# A nanobody against ribosome-binding factor A

An exposed isoleucine marked this site on ribosome-binding factor A from Thermodesulfobium. It sat on a strand, between a surface of mixed greasy and polar side chains and a helix rich in charges.

Target sequence: MSVKAERLKETIRKELAVLLYELKDVRIKSMVSIMELDMSSDHKNIKVWVSIYGDEKSKEETMKGLVSASRFLRGELARRIGLKYAPQILFAIDNSLERGDKIFEILKKIEH

Starting nanobody: EVQLVESGGGLVQAGGSLRLSCVASGIIIRRSQHAWYRQPPGNERDWVATIFGTFAIWADSVKGRFTVSRDNAKNTLYLQMNSLEPEDTATYYCWDFPDMIWGQGTLVTVSS

Predicted starting complex, target first:
């Protein structure tokens, strides 16, 4: 991935994090952290891996809120960054058990 | 290589039922996250349902009418569609989150 592509990903990550914080959807009931963001080669899809703090029921409710807000977030992200087209945002839950050491390292880094 | 192949689409009368299949190769569906999307004629793709490990979430427009399930032995994701309405007419797509792959789609036409 080029330096320009990496800078775009980081800009998207930062703006999406702001948008998630500003989103006061009643279905989002837990703290949400963006763990990894990947963009498809055609730039039409953005896969966002999130970590959700809470029990399994809270994770389900929060994911419903996030996925339901995807269309709104897509439009706001494109507007704030000035993207030529609005890529589709697809939320997935990061399976930390299969990535344990890596995920814990990321969380520690964010807290500092 | 990961591939997703949807099937089961066709012409059905309103009130009818269809079961769509998404056969995966090169990935084990049991522990992955997948989604069903649909693209009505002349419109953009809309989210239908997402299955993540132990639970599923649904668009409000299909809640109570559609059911998503897996057959791990066949590495296949299913979308059972009941009480179909003309507004459900669309090309239905399966999406794989880890590999960011869409299937080719299967057309569902619901006549009144």
């Amino acid at each position: 991935m080029s330096v320009k592509a990496e800078r775009l990903k980081e800009t998207i990550r930062k703006e999406l994090a702001v948008l998630l914080y500003e989103l006061k959807d009643v279905r989002i009931k837990s703290m949400v952290s963006i763990m990894e963001l990947d963009m498809s080669s055609d730039h039409k899809n953005i896969k966002v891996w999130v970590s959700i703090y809470g029990d399994e029921k809270s994770k389900e409710e929060t994911m419903k809120g996030l996925v339901s807000a995807s269309r709104f977030l897509r439009g706001e992200l494109a507007r704030r960054i000035g993207l030529k087209y609005a890529p589709q945002i697809l939320f997935a839950i990061d399976n930390s058990l299969e990535r344990g050491d890596k995920i814990f390292e990321i969380l520690k880094k964010i807290e500092h | 290589e990961v591939q997703l192949v949807e099937s089961g689409g066709g012409l059905v009368q309103a009130g009818g039922s269809l079961r769509l299949s998404c056969v995966a190769s090169g990935i084990i569906i049991r522990r992955s996250q997948h989604a069903w999307y649909r693209q009505p004629p002349g419109n953009e793709r809309d989210w239908v349902a997402t299955i993540f490990g132990t639970f599923a979430i649904w668009a409000d427009s299909v809640k109570g009418r559609f059911t998503v399930s897996r057959d791990n032995a066949k590495n296949t994701l299913y979308l059972q569609m009941n009480s179909l309405e003309p507004e459900d007419t669309a090309t239905y797509y399966c999406w794989d989150f880890p590999d960011m792959i869409w299937g080719q789609g299967t057309l569902v036409t619901v006549s009144s």

Residues are numbered sequentially along each chain, without an antibody numbering scheme. All structures and effects described here were predicted by computer and evaluated at the interface, not measured.

In the starting model, the binder's Phe52 and Phe55 in CDR2 covered that isoleucine, the target's Ile93, while Gln33 in CDR1 hydrogen-bonded to its backbone. CDR3 lay across the target's Lys47 and Leu90, and the framework's Glu44 and Asp46 paired with the target's Arg71. Each variant was built on the current lead and compared with it.

## CDR2 and CDR3 along the strands

The first variant changed phenylalanine 52 to tyrosine, threonine 54 to asparagine and phenylalanine 97 to tyrosine. On the target, Phe52 had rested on Ile93, Thr54 had grazed Glu56, and Phe97 had covered Lys47, Leu90, Phe91 and Ala92, with a backbone hydrogen bond to Lys47. The result was a predicted loss. No reliable placement emerged, and no single change could be blamed.

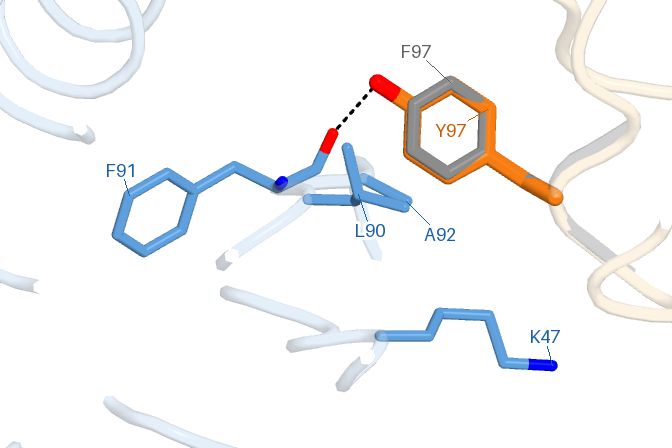
Phenylalanine 97 to tyrosine, with the old side chain in gray, the new in orange and the target's Lys47, Leu90, Phe91 and Ala92 in blue. The close-ups each come from a single predicted structure, whose polar contacts are dashed; the text goes by what most predictions agree on, which may be fewer bonds.

Alanine 56 to lysine lengthened a CDR2 residue that had only brushed the target's Glu60. This was expected to reduce affinity. The binder's position became uncertain, which so faint an original contact did not explain.

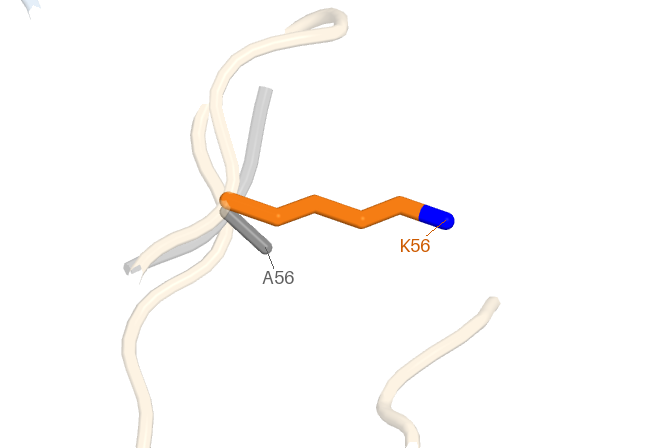
Alanine 56 to lysine, laid onto the earlier pose, with no target residue near enough to draw.

Phenylalanine 97 to leucine removed the ring from the target's Lys47 and Leu90 to Ala92. A predicted loss followed, again without a dependable model of the complex. A branched side chain may have fitted this strand surface less well than the flat ring.

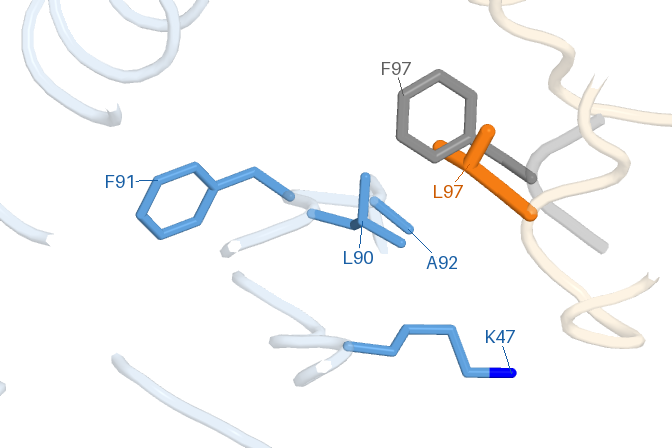
Phenylalanine 97 to leucine beside the target's Lys47, Leu90, Phe91 and Ala92.

Phenylalanine 55 to leucine was then paired with phenylalanine 97 to tyrosine, altering the ring against the target's Glu60 and Ile93 and the one over Leu90. The pair was expected to reduce affinity and could not be placed reliably. Both losing variants with Tyr97 carried other changes, so its hydroxyl was only a suspect.

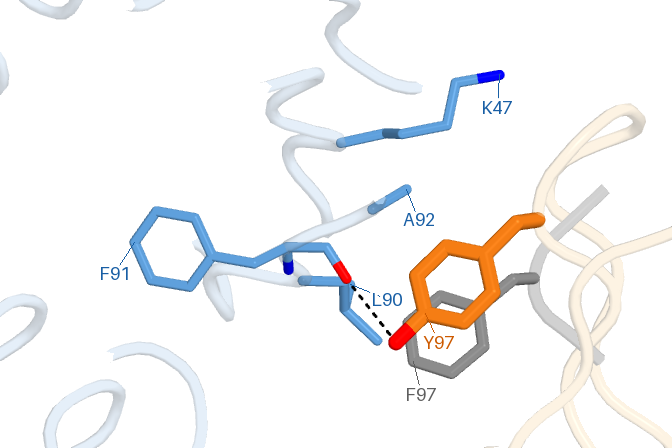
Phenylalanine 97 to tyrosine near the target's Lys47, Leu90, Phe91 and Ala92.

Another variant combined phenylalanine 97 to alanine with methionine 100 to aspartate. Beside the ring's patch, Met100 had spread over the target's Asp38, Met39, Ser40, Asn45 and Lys47. This was a predicted gain, and it became the current lead.

The binder shifted. Ala97 kept the backbone bond to the target's Lys47, and Asp100 touched only that lysine. The binder's Trp95 moved from the target's Asn45 to Lys47, Pro98 reached the target's Trp49, and Ile57 left the target's Val67. Smaller side chains perhaps let CDR3 settle differently, with an acid suiting the nearby lysine, but the two effects were not separated.

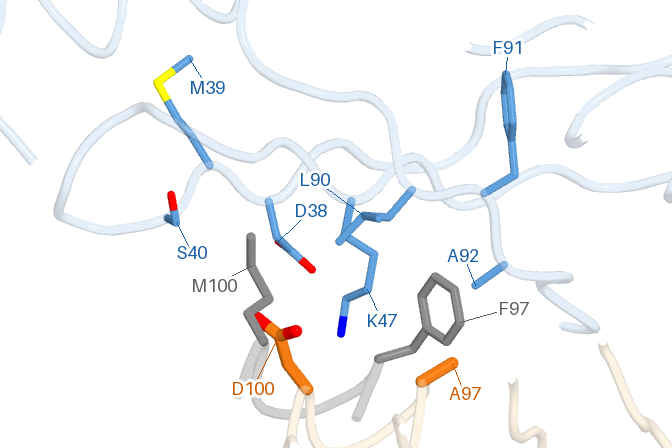
Phenylalanine 97 to alanine and methionine 100 to aspartate, with the target's Asp38 to Ser40, Lys47 and Leu90 to Ala92.

## CDR2 around the target's Ile93 and Glu60

Phenylalanine 52 to tyrosine, phenylalanine 55 to leucine and proline 98 to lysine came together. On the target, both rings had touched Ile93, Phe55 had also met Glu60, and the proline had leaned on Trp49. Predicted affinity was essentially unchanged, so the current lead stayed. Tyr52 added a hydrogen bond to the target's Asn95, but Leu55 and Lys98 made only glancing contacts, and Ile57 lost the target's Lys64. These effects may have cancelled.

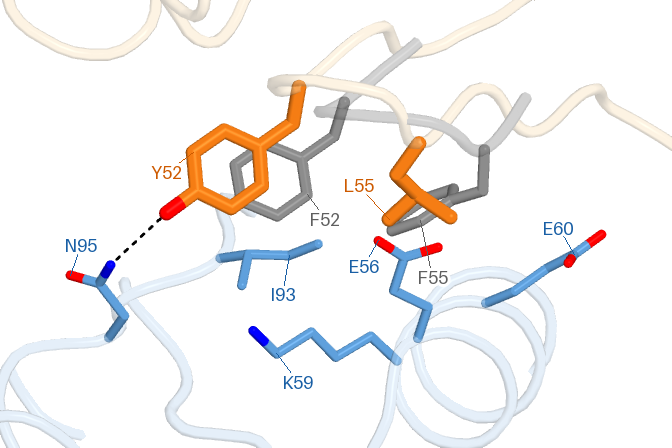
Phenylalanine 52 to tyrosine and phenylalanine 55 to leucine, with the target's Glu56, Lys59, Glu60, Ile93 and Asn95.

The same two rings over the target's Ile93 were then changed alone: phenylalanine 52 to tyrosine and phenylalanine 55 to leucine. This variant was expected to enhance affinity and became the current lead. Tyr52 stayed on Ile93 and hydrogen-bonded to the target's Asn95, Leu55 settled against the target's Glu60, and Glu44 picked up a salt bridge to the target's Arg71. Tyrosine plausibly suited a greasy spot with a polar rim. The comparison also suggested that Lys98 had offset the benefit in the previous variant.

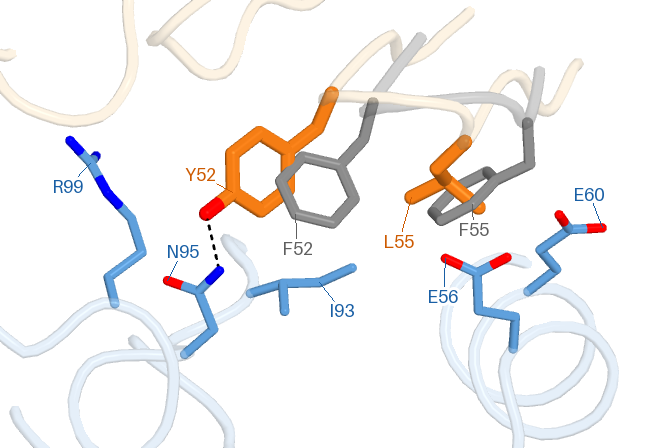
Phenylalanine 52 to tyrosine and phenylalanine 55 to leucine, with the target's Glu56, Glu60, Ile93, Asn95 and Arg99.

Leucine 55 to aspartate put an acid where the leucine had lain against the target's Glu60. The predicted loss was large, and no credible complex remained. Repulsion from Glu60 and the nearby Glu56 was a likely cause.

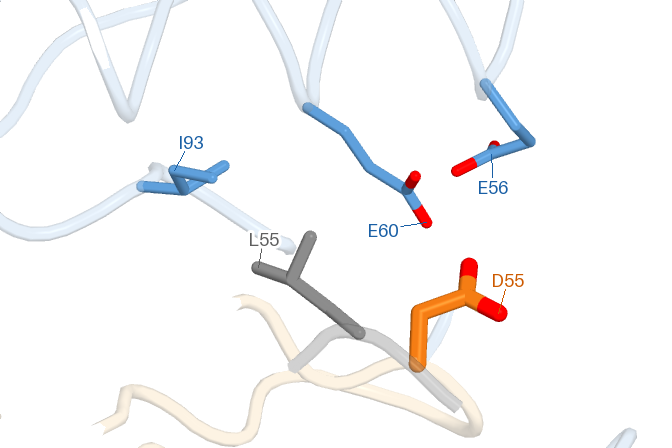
Leucine 55 to aspartate near the target's Glu56, Glu60 and Ile93.

## CDR1 and the face of the helix

Glutamine 33 to phenylalanine was tried with threonine 54 to histidine and tryptophan 58 to aspartate. Gln33 had touched the target's Ala92 and Ile93 and bonded to the latter's backbone. Thr54 by now hydrogen-bonded to the target's Glu56, while Trp58 skimmed the target's Lys64. The set was expected to reduce affinity greatly, and its placement was unresolved. Phenylalanine cannot reproduce glutamine's side-chain hydrogen bond, although any of the changes could have contributed.

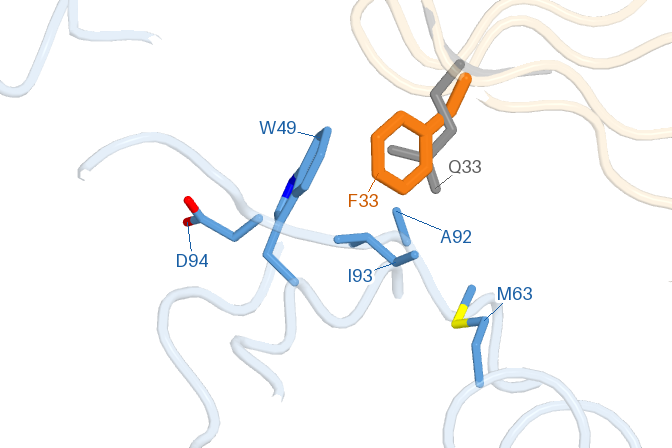
Glutamine 33 to phenylalanine, laid onto the earlier pose, with the target's Trp49, Met63, Ala92, Ile93 and Asp94.

Isoleucine 57 to arginine accompanied aspartate 100 to isoleucine. Ile57 had nestled among the target's Glu60, Met63 and Lys64, whereas Asp100 now only grazed the target's Lys47. A large predicted loss resulted, with no trustworthy pose. Arginine may have been too long and too charged for the spot beside Lys64, but it was not tested alone.

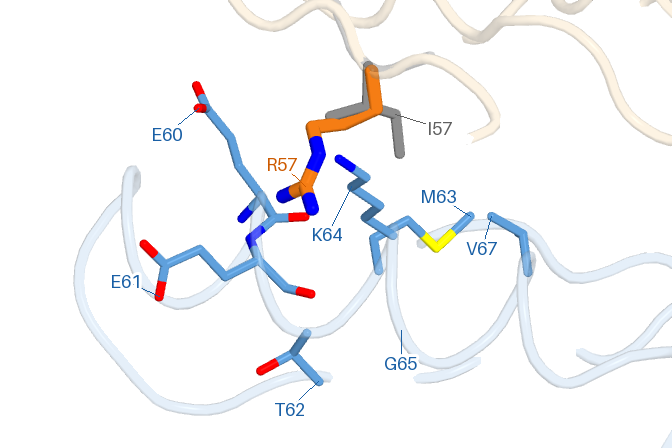
Isoleucine 57 to arginine, laid onto the earlier pose, with the target's Glu60 to Gly65 and Val67.

Next came leucine 55 to asparagine, aspartate 99 to leucine and aspartate 100 to glycine. The leucine had contacted the target's Glu60, and both acids had sat at the fringe of the target's Lys47. This was a predicted loss. The binder shifted, Asn55 only brushed the target's Glu56, and Gln33 lost its packing against the target's Ile93. Leu99 and Gly100 remained marginal. Poorer packing at 55, or less negative charge near Lys47, could have been responsible.

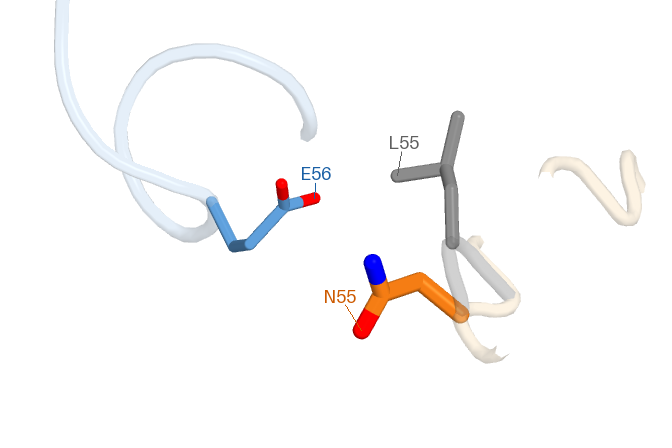
Leucine 55 to asparagine beside the target's Glu56, with the old binder laid onto the new pose.

Isoleucine 57 to glutamate replaced only the side chain among the target's Glu60, Met63 and Lys64. It was expected to reduce affinity sharply, and no settled binding mode was found. Despite the nearby lysine, this spot probably needed a hydrocarbon against the methionine and the stems of the charged residues. Glu60 may also have repelled the acid.

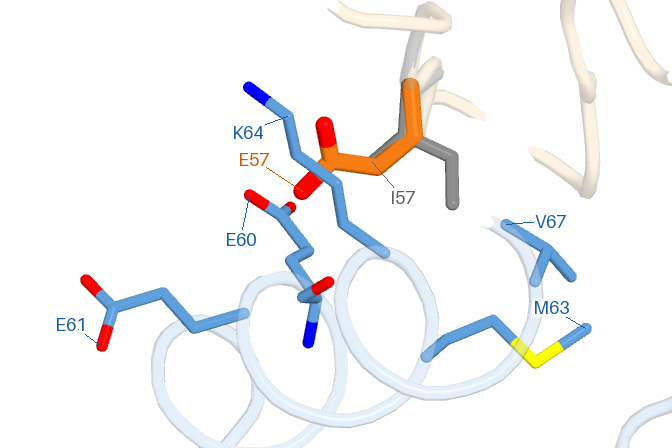
Isoleucine 57 to glutamate, laid onto the earlier pose, with the target's Glu60, Glu61, Met63, Lys64 and Val67.

Alanine 56 to lysine returned, now on a design in which the alanine made no steady contact. This time it gave a predicted gain and was carried forward. Lys56 had no lasting partner either, so contacts did not explain the result. The same change had fared oppositely in two backgrounds.

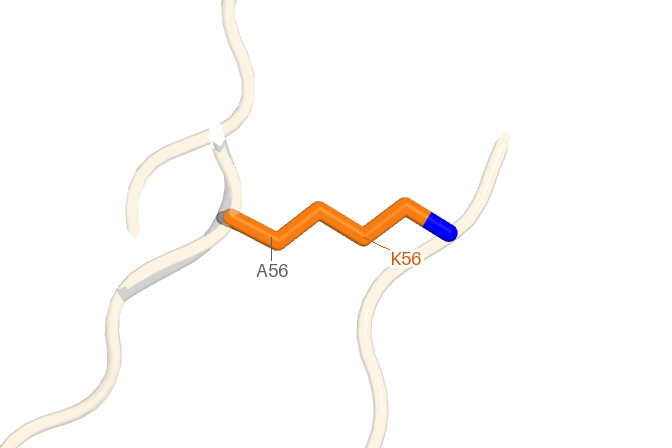
Alanine 56 to lysine, with no target residue close enough to be drawn.

## The Ile93 patch and the surrounding loops

Tyrosine 52 to leucine and leucine 55 to valine shrank the residues lying on the target's Ile93 and Glu60, respectively. The outcome was a large predicted loss. Both contacts survived, and Val55 even reached the target's Met63. However, Gln33's packing on the target's Ile93, Glu44's bridge to the target's Arg71 and Trp47's contact with the target's Lys64 all disappeared. The smaller pair may have seated the whole binder less well.

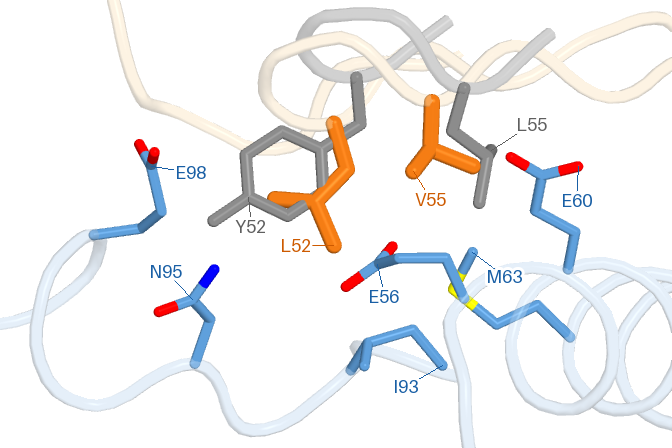
Tyrosine 52 to leucine and leucine 55 to valine, with the target's Glu56, Glu60, Met63, Ile93, Asn95 and Glu98.

Tyrosine 52 to leucine was also combined with aspartate 100 to methionine, changing the ring on the target's Ile93 and the acid at the edge of Lys47. This too was expected to reduce affinity greatly. Met100 spread across the target's Asp38, Ser40 and Asn45 to Lys47, and Leu52 still touched Ile93, but Gln33 again lost its packing there. The shared change pointed to Leu52 without isolating it.

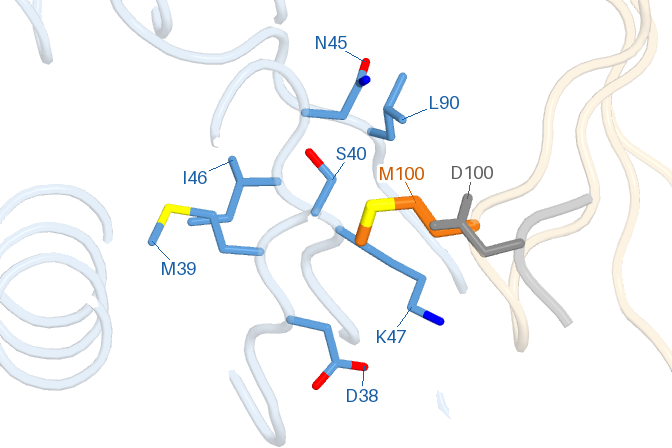
Aspartate 100 to methionine, with the target's Asp38 to Ser40, Asn45 to Lys47 and Leu90.

Serine 32 to glycine, tryptophan 58 to valine and proline 98 to lysine altered all three CDRs. Ser32 had no steady partner and Trp58 skimmed the target's Lys64, while Pro98 lay on the target's Trp49 and made a backbone bond to Lys47. The combination brought a predicted gain and became the current lead. Lys98 kept the backbone bond but lost Trp49, and Gly32 and Val58 added no contacts. The contacts offered no explanation, and no change could be credited individually.

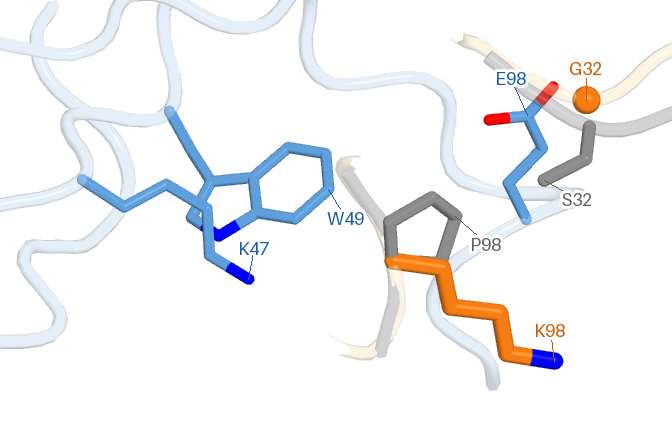
Proline 98 to lysine and serine 32 to glycine, with the target's Lys47, Trp49 and Glu98.

Isoleucine 57 to valine trimmed one carbon from the side chain touching the target's Glu60, Met63 and Lys64. It was expected to reduce affinity and was not kept. Val57 reached only Glu60, suggesting that isoleucine's extra length mattered.

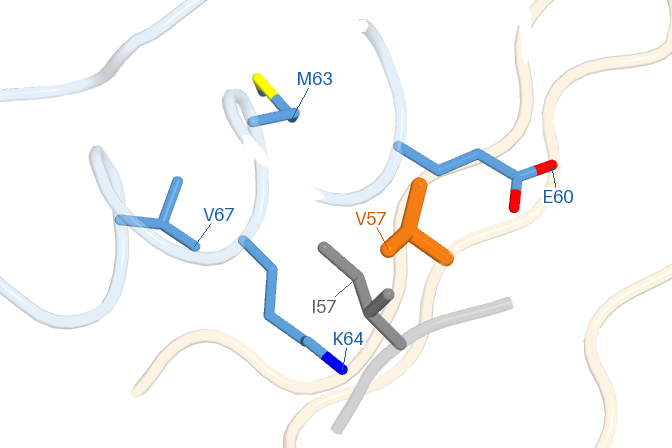
Isoleucine 57 to valine beside the target's Glu60, Met63, Lys64 and Val67.

## The whole interface

The best design carried Gly32, Tyr52, Leu55, Lys56, Val58, Ala97, Lys98 and Asp100. It was expected to bind far better than the starting nanobody, and its interface was modelled with confidence.

Final nanobody: EVQLVESGGGLVQAGGSLRLSCVASGIIIRRGQHAWYRQPPGNERDWVATIYGTLKIVADSVKGRFTVSRDNAKNTLYLQMNSLEPEDTATYYCWDAKDDIWGQGTLVTVSS

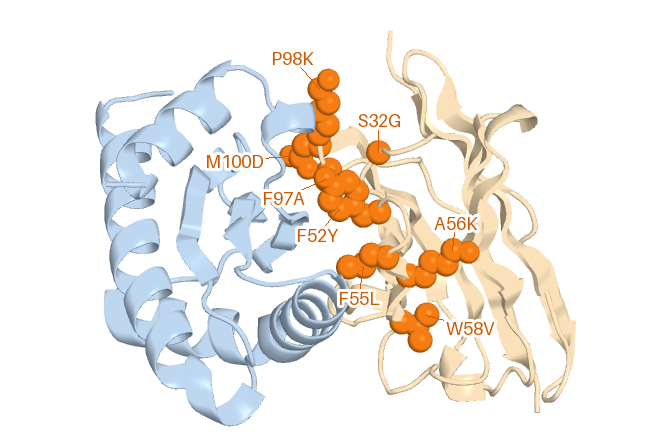
The final complex, with the target pale blue, the binder pale orange and side chains that differ from the start as orange spheres.

The predictions favored covering the target's Ile93 with a tyrosine at binder position 52, which in the final model also hydrogen-bonded to the target's Asn95 and Glu98. Beside it, Gln33 held the backbone of Ile93. Against the target's Glu60, Met63 and Lys64, they favored medium hydrophobic side chains: leucine at 55 and isoleucine at 57.

In CDR3, the favored design gripped the target's Lys47 through the backbone of residues 97 and 98, with a small alanine at 97 and an aspartate at 100. The binder's Tyr37, Trp95 and Trp102 covered the target's Leu90, and its Trp47 lay on Lys64 and Val67. Binder acids at 44, 46 and 60 met the target's Arg71, Arg74 and Lys64. These supporting residues were never varied.

The clearest things to avoid were acids at binder positions 55 and 57, a shorter side chain at 57 and leucine at 97. Combinations that removed Gln33 or put leucine at 52 were also predicted to bind much more weakly.